Designing a minibinder for a DUF3800 domain-containing protein

Target, a DUF3800 domain-containing protein: MLYIWLDESDKEGTYYSNFYGGILIKSVNVDKVLHMSQTKISEVGLDNEEIKWQKVNKFTFEKYKILIDFIFDLLENDLAKIRIFFRNNQFVPQGLTKEQKRKEYPLLYYQFIKHGFGLQYSNPNAEETNIKLLLDDMPLKGDDAKEFKRYLFGLNFDDSFKKAHLHIKMEDICEVDSKKHLPLQFMDLILGAMCFRLNDKHKIKDAITGKRGTRTKLKEDLYKYINNRIRKLHPGFNIGVNTRTKELSDRWELPYSHWSFKPSNYKRDISKAKK

Starting minibinder: MTISDIEYLRYGMNMTPKETIRFVLTMAIFQLKDELLELNESDNPDEERMEEIRERIAIAYEMIRQL

In silico complex, binder last:
């Protein structure tokens, strides 16, 4: 079984929008990784505090650096995989009605789950492999949330999943509370850092003083710490573009990658591009 | 998607005929958009096939709207 915790951030940003993050752990490693995670949380004194990017301050900064090291150590030892997805705002989708735009959210999420980890390459022995999806709170309600889970269940009818012997039970598409799931809290740090840097939030200045606030400087320093660890895994890594692969199987094999999504039918709006 | 898949949706998952048709059309749209994504990322994208896919997507959305 493959466990995938999925989180989303910032539906709208200045340059990039629709940030999705995923952390994948194989079931043989889940209990070990969760135990190691709880031990690390206790070691830094965060047992009863939710870990969040928005909580980066002078008190949490050094503790969060230790957690970042722990997270990237998991990746280096192939105990977890991380994927980040975002849409580049300069590529504006064309030809969509309001109803079709409403369908884009479930479509993007479906595509992220289908392709982000390269799951079709995860099962070379063709053994029946189940996938469990642990979704952070979705912005969808009632019947829309039920319909969205049905679309994710729809992956079972895709030829790439059938050929790879992958299956998602409807009961294994779970909405979970991030307060009870450390992988989602770890994902929030990484996803928040990427959103912060990609949307130039590090350049925001206090309107009264004309200077960057202390928390903004600490967030930038934590981002740089994360980026240094990413570049140890992948020298020359560029956070704003698709992670380059040498082979298609690298979509699965890579410990960490980004997907800068560009719609297939778009009009370019350079006013939304980073300069 | 096969007739057996549709029977599973109807009777295994207890979906109404309208829910089933909407689901099948939505999955067709997702598969078409996914094929379009892969064609658009290729070195020599088949523009005629891409335009055909766009037309089929539009038809599927229109059919969903009429349900």
């Amino acid at each position: 079984m493959l466990y995938i915790w999925l989180d989303e951030s910032d539906k709208e940003g200045t340059y990039y929008s629709n940030f999705y993050g995923g952390i994948l752990i194989k079931s043989v490693n889940v209990d070990k990784v969760l135990h190691m995670s709880q031990t690390k949380i206790s070691e830094v004194g965060l047992d009863n505090e939710e870990i969040k990017w928005q909580k980066v301050n002078k008190f949490t900064f050094e503790k969060y650096k230790i957690l970042i090291d722990f997270i990237f150590d998991l990746l280096e030892n192939d105990l977890a995989k991380i994927r980040i997805f975002f849409r580049n705002n300069q590529f504006v989708p064309q030809g969509l009605t309001k109803e079709q735009k409403r369908k884009e959210y479930p479509l993007l999420y479906y595509q992220f789950i289908k392709h982000g980890f390269g799951l079709q390459y995860s099962n070379p022995n063709a053994e029946e492999t189940n996938i469990k999806l642990l979704l952070d709170d979705m912005p969808l309600k009632g019947d829309d949330a039920k319909e969205f889970k049905r679309y994710l269940f729809g992956l079972n009818f895709d030829d790439s999943f059938k050929k790879a012997h992958l299956h998602i039970k409807m009961e294994d598409i779970c909405e979970v509370d991030s307060k009870k799931h450390l992988p989602l809290q770890f994902m929030d740090l990484i996803l928040g850092a990427m959103c912060f840097r990609l949307n130039d939030k590090h350049k925001i200045k206090d309107a009264i003083t004309g200077k960057r606030g202390t928390r903004t400087k600490l967030k930038e320093d934590l981002y740089k710490y994360i980026n240094n660890r990413i570049r140890k895994l992948h020298p020359g890594f560029n956070i704003g573009v698709n992670t380059r692969t040498k082979e298609l199987s690298d979509r699965w094999e890579l410990p960490y990658s980004h997907w800068s999504f560009k719609p297939s039918n778009y009009k370019r709006d350079i006013s939304k591009a980073k300069k | 998607m096969t007739i057996s898949d549709i029977e599973y949706l109807r009777y295994g998952m207890n979906m109404t005929p309208k829910e089933t048709i909407r689901f099948v059309l939505t999955m067709a749209i997702f598969q078409l958009k996914d094929e379009l994504l892969e064609l658009n990322e290729s070195d020599n994208p088949d523009e005629e096939r891409m335009e055909e896919i766009r037309e089929r997507i539009a038809i599927a959305y229109e059919m969903i709207r009429q349900l």

All structures and effects on binding described here are computed predictions, not measurements.

Problem: Could mutating binder Phe30 to Gln and Asn40 to Glu weaken the predicted interaction with the target?

Solution: Yes, it likely weakens it greatly, and no reliable binding mode emerges. Both sites are in helix 2, where Phe30 lies against target Pro106, Leu107, Tyr110 and Tyr151, and Asn40 against target Ser264. Polar Gln seems ill suited to that hydrophobic patch, though Glu40 may share the blame. The starting design remains the best so far.

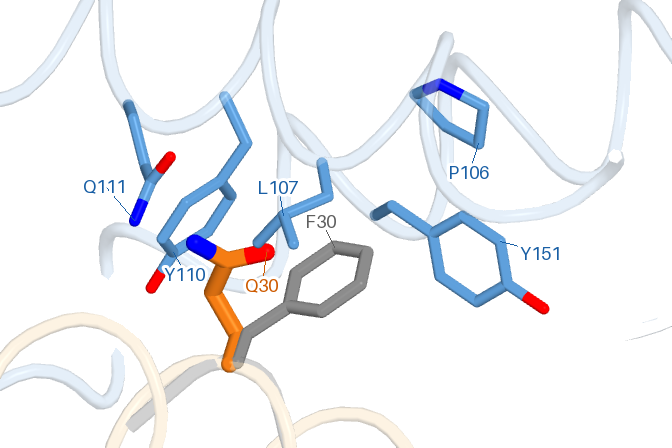
Binder Phe30 (old, gray) to Gln (new, orange), overlaid on the earlier pose, with target Pro106, Leu107, Tyr110, Gln111 and Tyr151 in blue. Throughout, dashed lines are the polar contacts of just the one model drawn; only those that persist from model to model count as bonds in the text.

Problem: Determine whether predicted binding rises after mutating binder Phe30 to Leu and Asp34 to His.

Solution: No, it falls sharply, leaving the binder's placement uncertain. Leu keeps position 30 hydrophobic but lacks a broad, flat ring. In the same helix, Asp34 forms a salt bridge with target Lys114 and a hydrogen bond with target His115, and His removes its negative charge. Either change could be responsible; neither is kept.

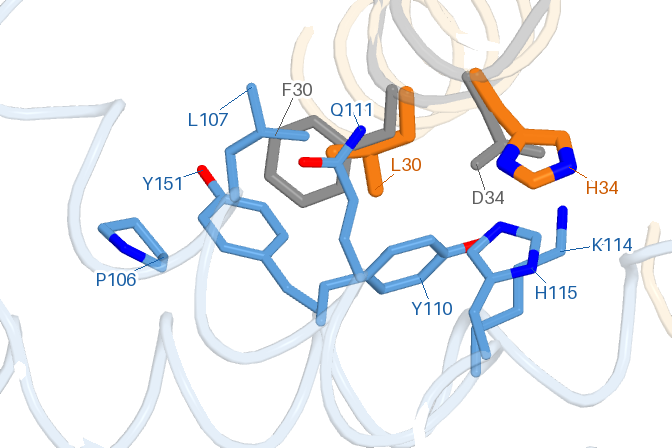
Binder Phe30 to Leu and Asp34 to His, overlaid on the earlier pose, near target Leu107, Tyr110, Lys114, His115 and Tyr151.

Problem: Summarise the predicted binding consequence of mutating binder Phe23 to His and Asn40 to Glu.

Solution: Greatly reduced binding, with no dependable structure for the complex. Phe23, in helix 2, nestles against target Arg150, Tyr151 and Phe157, and the smaller, more polar His ring may fill that space poorly. Glu40 also appeared in the first mutant, however, so it could be the cause. Both are dropped.

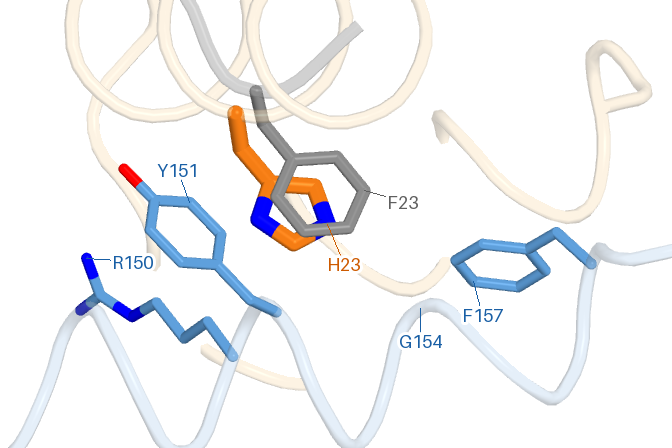
Binder Phe23 to His beside target Arg150, Tyr151, Gly154 and Phe157.

Problem: Is the mutant with binder Arg22 to Glu and Met27 to Asp worth pursuing for binding?

Solution: No, it is predicted to bind far worse and cannot be placed reliably. In helix 2, Arg22 only grazes target Glu147, while Met27 covers target Tyr151 and Gly154. Glu22 could repel the nearby target acid, and Asp27 would put a charge where a greasy side chain sat.

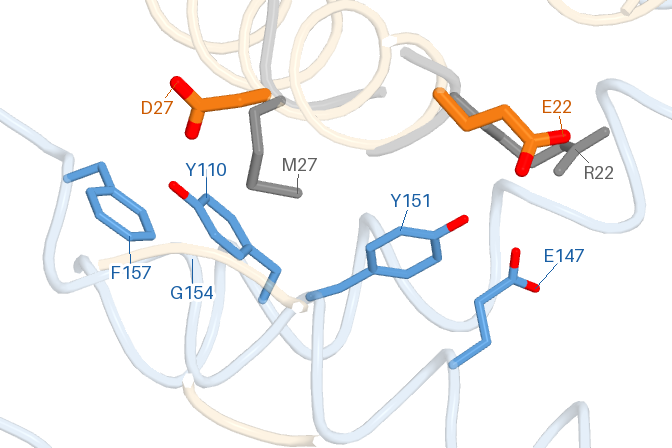
Binder Met27 to Asp and Arg22 to Glu, overlaid on the earlier pose, near target Glu147, Tyr151 and Gly154.

Problem: Could mutating binder Met1 to Ala and Arg54 to Lys weaken the predicted interaction?

Solution: Yes, it likely weakens it a great deal, so the mutant is set aside. Met1, in the N-terminal loop, rests on target Phe157, and Arg54, in helix 3, brushes target Ser264 and Asn265. Neither replacement holds a lasting contact, and binder Asn40 also loses target Ser264. These peripheral contacts may matter more than they appear to.

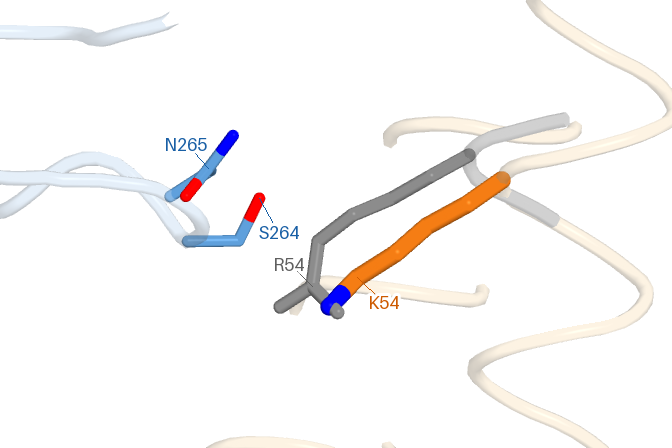
Binder Arg54 to Lys beside target Ser264 and Asn265.

Problem: Determine whether predicted binding rises after mutating binder Met15 to Val and Asn40 to Phe.

Solution: No, it falls steeply, with no trustworthy pose, and both mutations are discarded. Met15 reaches target Arg150 from the loop before helix 2, perhaps too far for the shorter Val. Phe40 brings a bulky ring to a spot where small, polar Asn meets target Ser264, and may crowd it.

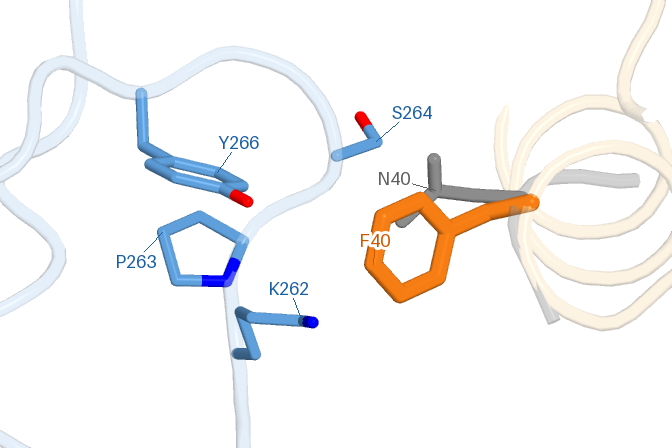
Binder Asn40 to Phe, overlaid on the earlier pose, beside target Lys262, Pro263, Ser264 and Tyr266.

Problem: Summarise the predicted binding consequence of mutating binder Tyr8 to Arg and Phe23 to Ile.

Solution: Much reduced binding, without a well-defined complex. Tyr8, in helix 1, leans on target Phe153, close to where Phe23 meets target Tyr151 and Phe157. The mutant removes both rings from this aromatic region, and charged Arg and branched Ile are plausibly poor substitutes. Neither is retained.

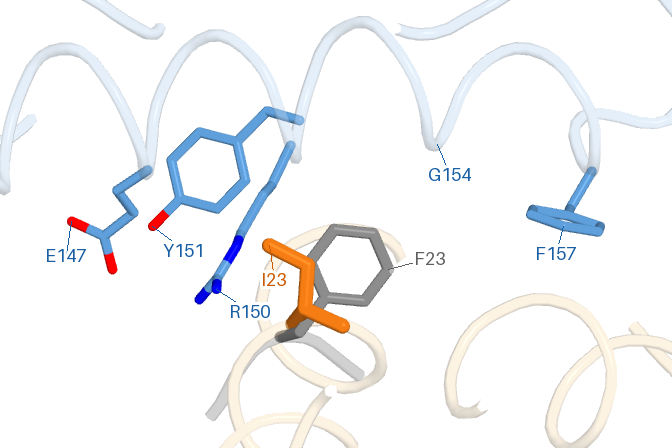
Binder Phe23 to Ile among target Glu147, Arg150, Tyr151, Gly154 and Phe157.

Problem: Is the mutant with binder Met27 to Asp and Lys33 to Asp worth pursuing for binding?

Solution: No, it is expected to bind far worse, and its position on the target is unresolved. Lys33, in helix 2, forms a salt bridge with target Glu104 and lies along target Leu107. Asp reverses that charge and offers little nonpolar surface. Asp27 again places an acid where Met covered target Tyr151 and Gly154.

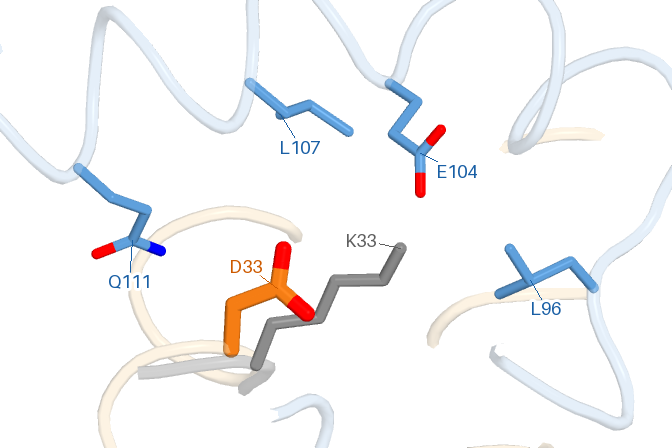
Binder Lys33 to Asp near target Leu96, Glu104, Leu107 and Gln111.

Problem: Could mutating binder Met27 to Glu and Lys33 to Asp weaken the predicted interaction?

Solution: Yes, it likely weakens it severely, again with no credible pose. Glu is closer to Met in length than Asp is, but still brings a charge to target Tyr151 and Gly154. Since Asp33 is present too, the cost of Glu27 alone is unknown. The starting design is still the best so far.

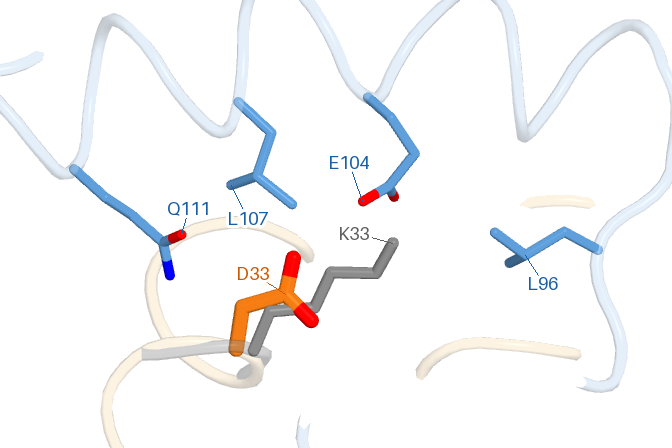
Binder Lys33 to Asp, overlaid on the earlier pose, near target Leu96, Glu104, Leu107 and Gln111.

Problem: Determine whether predicted binding rises after mutating binder Asp5 to Glu and Lys33 to Phe.

Solution: Yes, it rises, and this becomes the best design so far. In helix 1, Glu5 preserves Asp's contact with target Phe157 and salt bridge with target Lys162. Phe33 gives up the salt bridge with target Glu104 but stays against target Leu107, suggesting that nonpolar surface matters more here than positive charge, though the credit cannot be divided between the mutations. Binder Arg54 now hydrogen-bonds to target Ser264 and rests on target Asn265. Meanwhile binder Asp34 loses its packing against target His115 and sits near the like-charged target Asp158.

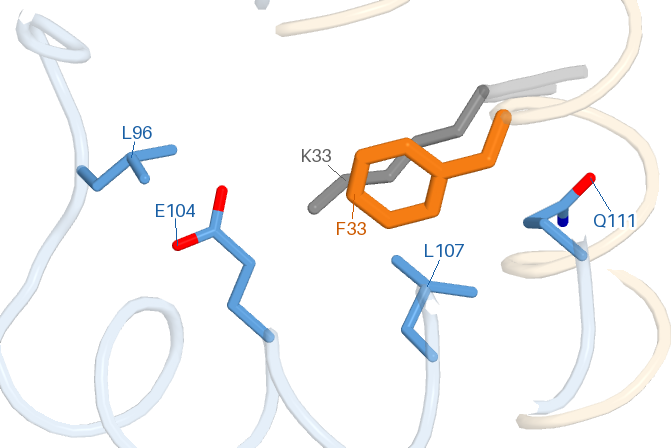
Binder Lys33 to Phe near target Leu96, Glu104, Leu107 and Gln111.

Problem: Summarise the predicted binding consequence of mutating binder Met13 to Val and Tyr61 to Gln.

Solution: Sharply reduced binding compared with the new best design, and no reliable placement. Met13, in helix 1, touches target Phe153, and Tyr61, in helix 3, touches target Gln100. Both replacements are smaller and may leave gaps, and Val also tends to destabilise helices. Both are rejected.

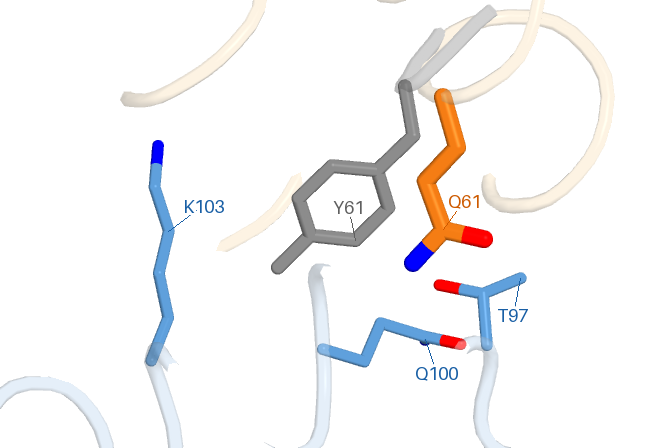
Binder Tyr61 to Gln near target Thr97, Gln100 and Lys103.

Problem: Is the mutant with binder Met1 to Ala and Asn40 to Leu worth pursuing for binding?

Solution: No, it is predicted to bind far worse, with an uncertain pose. In the best design so far, Asn40 lies against target Ser264 and hydrogen-bonds to the backbone of target Lys262, which Leu's side chain cannot do. Ala1 is probably too short to reach target Phe157 as Met does, so either mutation could explain the loss.

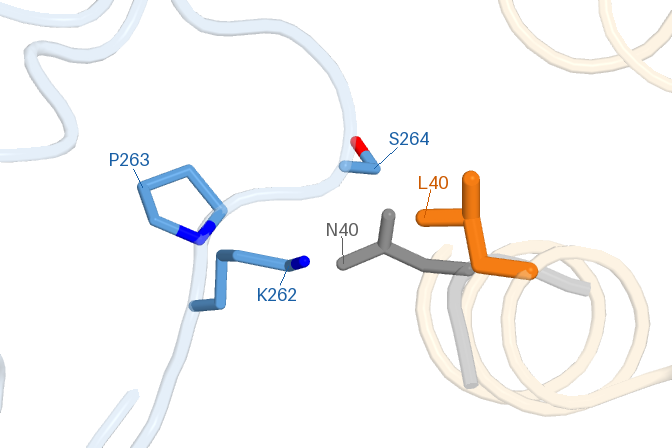
Binder Asn40 to Leu beside target Lys262, Pro263 and Ser264.

Problem: Could mutating binder Phe30 to Tyr and Ala60 to Leu weaken the predicted interaction?

Solution: Unlikely; it should strengthen it, making this the best design so far. Tyr30 keeps a ring against target Leu107, Tyr110 and Tyr151, and a hydrogen bond involving the backbone appears with target Gln111. Binder Arg22 gains a salt bridge with target Glu147, binder Thr26 a hydrogen bond with target Tyr151, and binder Phe33 a contact with target Leu108. Position 60, in helix 3, stays clear of the target, though Leu might help the binder's own fold. Which mutation drives the gain is unknown.

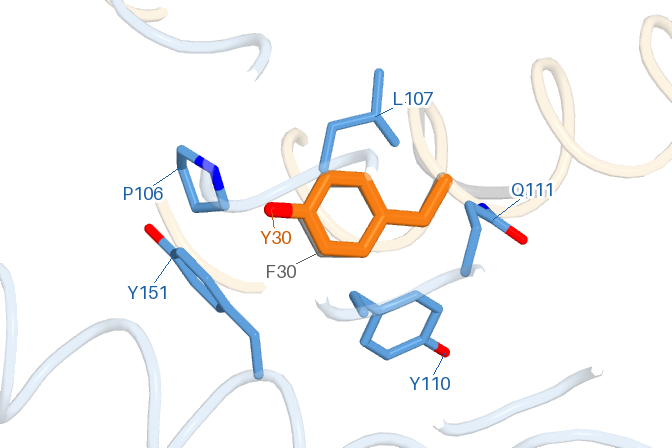
Binder Phe30 to Tyr among target Pro106, Leu107, Tyr110, Gln111 and Tyr151.

Problem: Determine whether predicted binding rises after mutating binder Asn14 to Gly and Asp34 to Gly.

Solution: Yes, it rises, and both mutations join the best design so far. Asp34 hydrogen-bonds to target Gln111 and His115 and pairs with target Lys114, but also sits close to target Asp158. Gly34 only skims Gln111 and His115, so relief from charge repulsion or crowding may outweigh the lost bonds. Loop position 14 has no lasting target contact either way, though Gly could ease the turn. Binder Glu41 gains a hydrogen bond with target Trp259, while binder Tyr61 loses a contact with target Lys103.

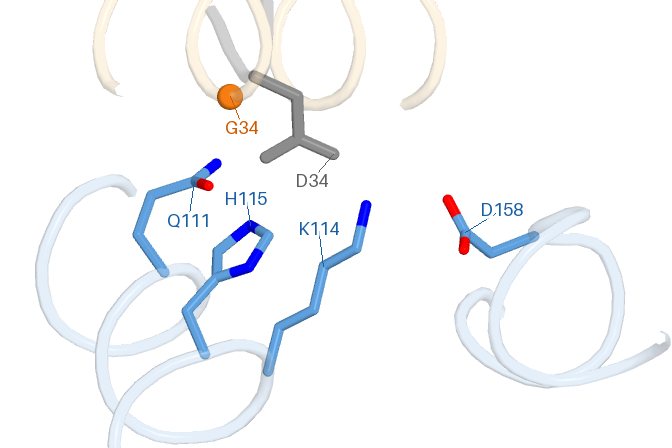
Binder Asp34 to Gly near target Gln111, Lys114, His115 and Asp158.

Problem: Summarise the predicted binding consequence of mutating binder Leu9 to Ile and Phe23 to Leu.

Solution: Greatly reduced binding, with the binder shifting on the target, so neither is kept. In helix 1, Ile9 still meets target Phe157 as Leu did. Phe23 spans target Arg150, Tyr151, Gly154 and Phe157, whereas Leu23 holds only Tyr151. Together with the His and Ile mutants, this suggests that the site needs a large hydrophobic ring, although position 23 is never changed alone.

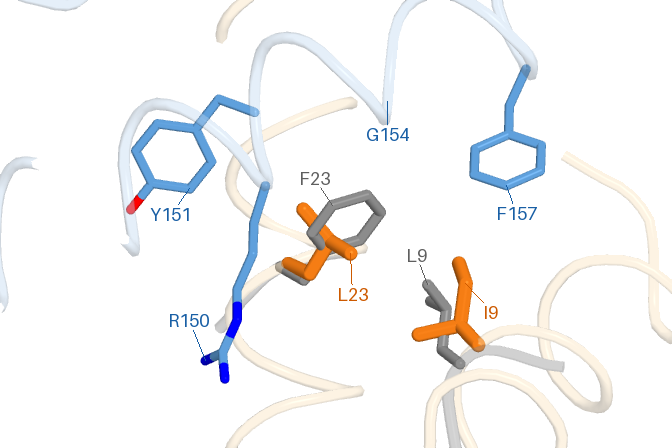
Binder Phe23 to Leu and Leu9 to Ile near target Arg150, Tyr151, Gly154 and Phe157.

Problem: Is the mutant with binder Met15 to Trp and Thr26 to Trp worth pursuing for binding?

Solution: No, it is predicted to bind worse. Trp15 keeps the loop's contact with target Arg150. In helix 2, Trp26 stays against target Tyr151 and reaches target Lys103, but forfeits Thr's hydrogen bond to Tyr151. Although binder Arg22 gains packing against target Glu147, binder Tyr8 loses target Phe153 and binder Phe33 loses target Phe261. The added bulk may disturb the wider fit.

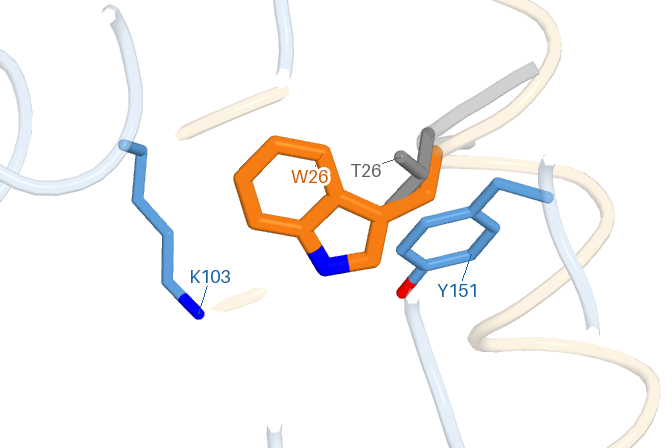
Binder Thr26 to Trp beside target Lys103 and Tyr151.

Problem: Could mutating binder Val24 to Thr and Tyr30 to Phe weaken the predicted interaction?

Solution: Yes, it likely weakens it greatly, and the mutant is dropped. Phe30 retains Tyr's packing against target Leu107, Tyr110 and Tyr151 and the backbone hydrogen bond with target Gln111. Position 24, in helix 2, has no persistent target contact before or after. The contacts do not explain the loss; polar Thr might unsettle the binder's fold, or the Tyr hydroxyl might matter in some other way.

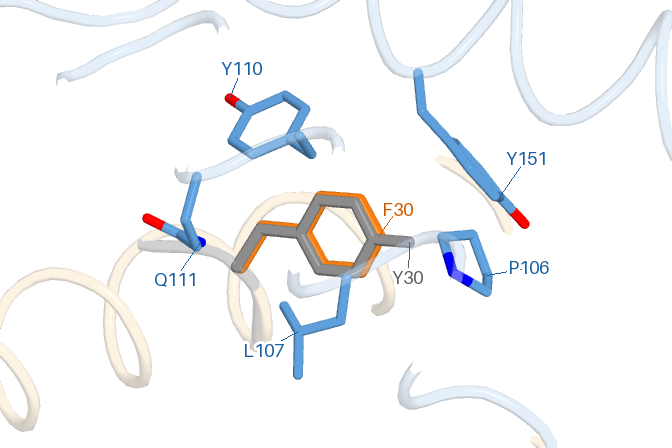
Binder Tyr30 to Phe among target Pro106, Leu107, Tyr110, Gln111 and Tyr151.

The best design overall carries Asp5 to Glu, Asn14 to Gly, Phe30 to Tyr, Lys33 to Phe, Asp34 to Gly and Ala60 to Leu. It is predicted to bind far better than the starting design, with a confidently modelled interface.

Final minibinder: MTISEIEYLRYGMGMTPKETIRFVLTMAIYQLFGELLELNESDNPDEERMEEIRERIAILYEMIRQL

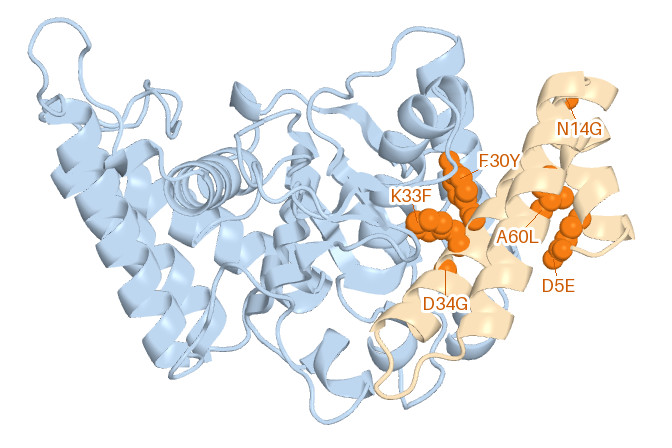
The final complex, with the target in pale blue, the binder in pale orange and side chains that differ from the start as orange spheres.

Because the mutations come in pairs, preferences at single positions are inferences. The predictions favor a largely hydrophobic face on binder helix 2: Phe23 and Met27 against the target surface around Tyr151 and Gly154, an aromatic at 30, preferably Tyr, against target Leu107, Tyr110 and Tyr151, and Phe33 and Leu37 extending toward target Leu108, Trp259 and Phe261. Alongside, binder Met1, Tyr8, Leu9 and Met13 cover target Phe153 and Phe157, binder Met15 meets target Arg150, and binder Tyr61 meets target Gln100.

Around this face, the predictions favor well-placed polar groups. Binder Glu5, Glu19 and Glu38 pair with target Lys162, Arg150 and Arg251, respectively, and binder Thr26, Asn40, Glu41 and Arg54 hydrogen-bond to target Tyr151, the Lys262 backbone, Trp259 and Ser264. The starting salt bridges at binder positions 33 and 34 appear dispensable, with Gly accepted at 34. The predictions argue against acids at binder positions 27 and 33, smaller side chains at 1, 23 and 30, added Trp bulk at 15 and 26 together, and replacing Asn40 with Glu, Phe or Leu.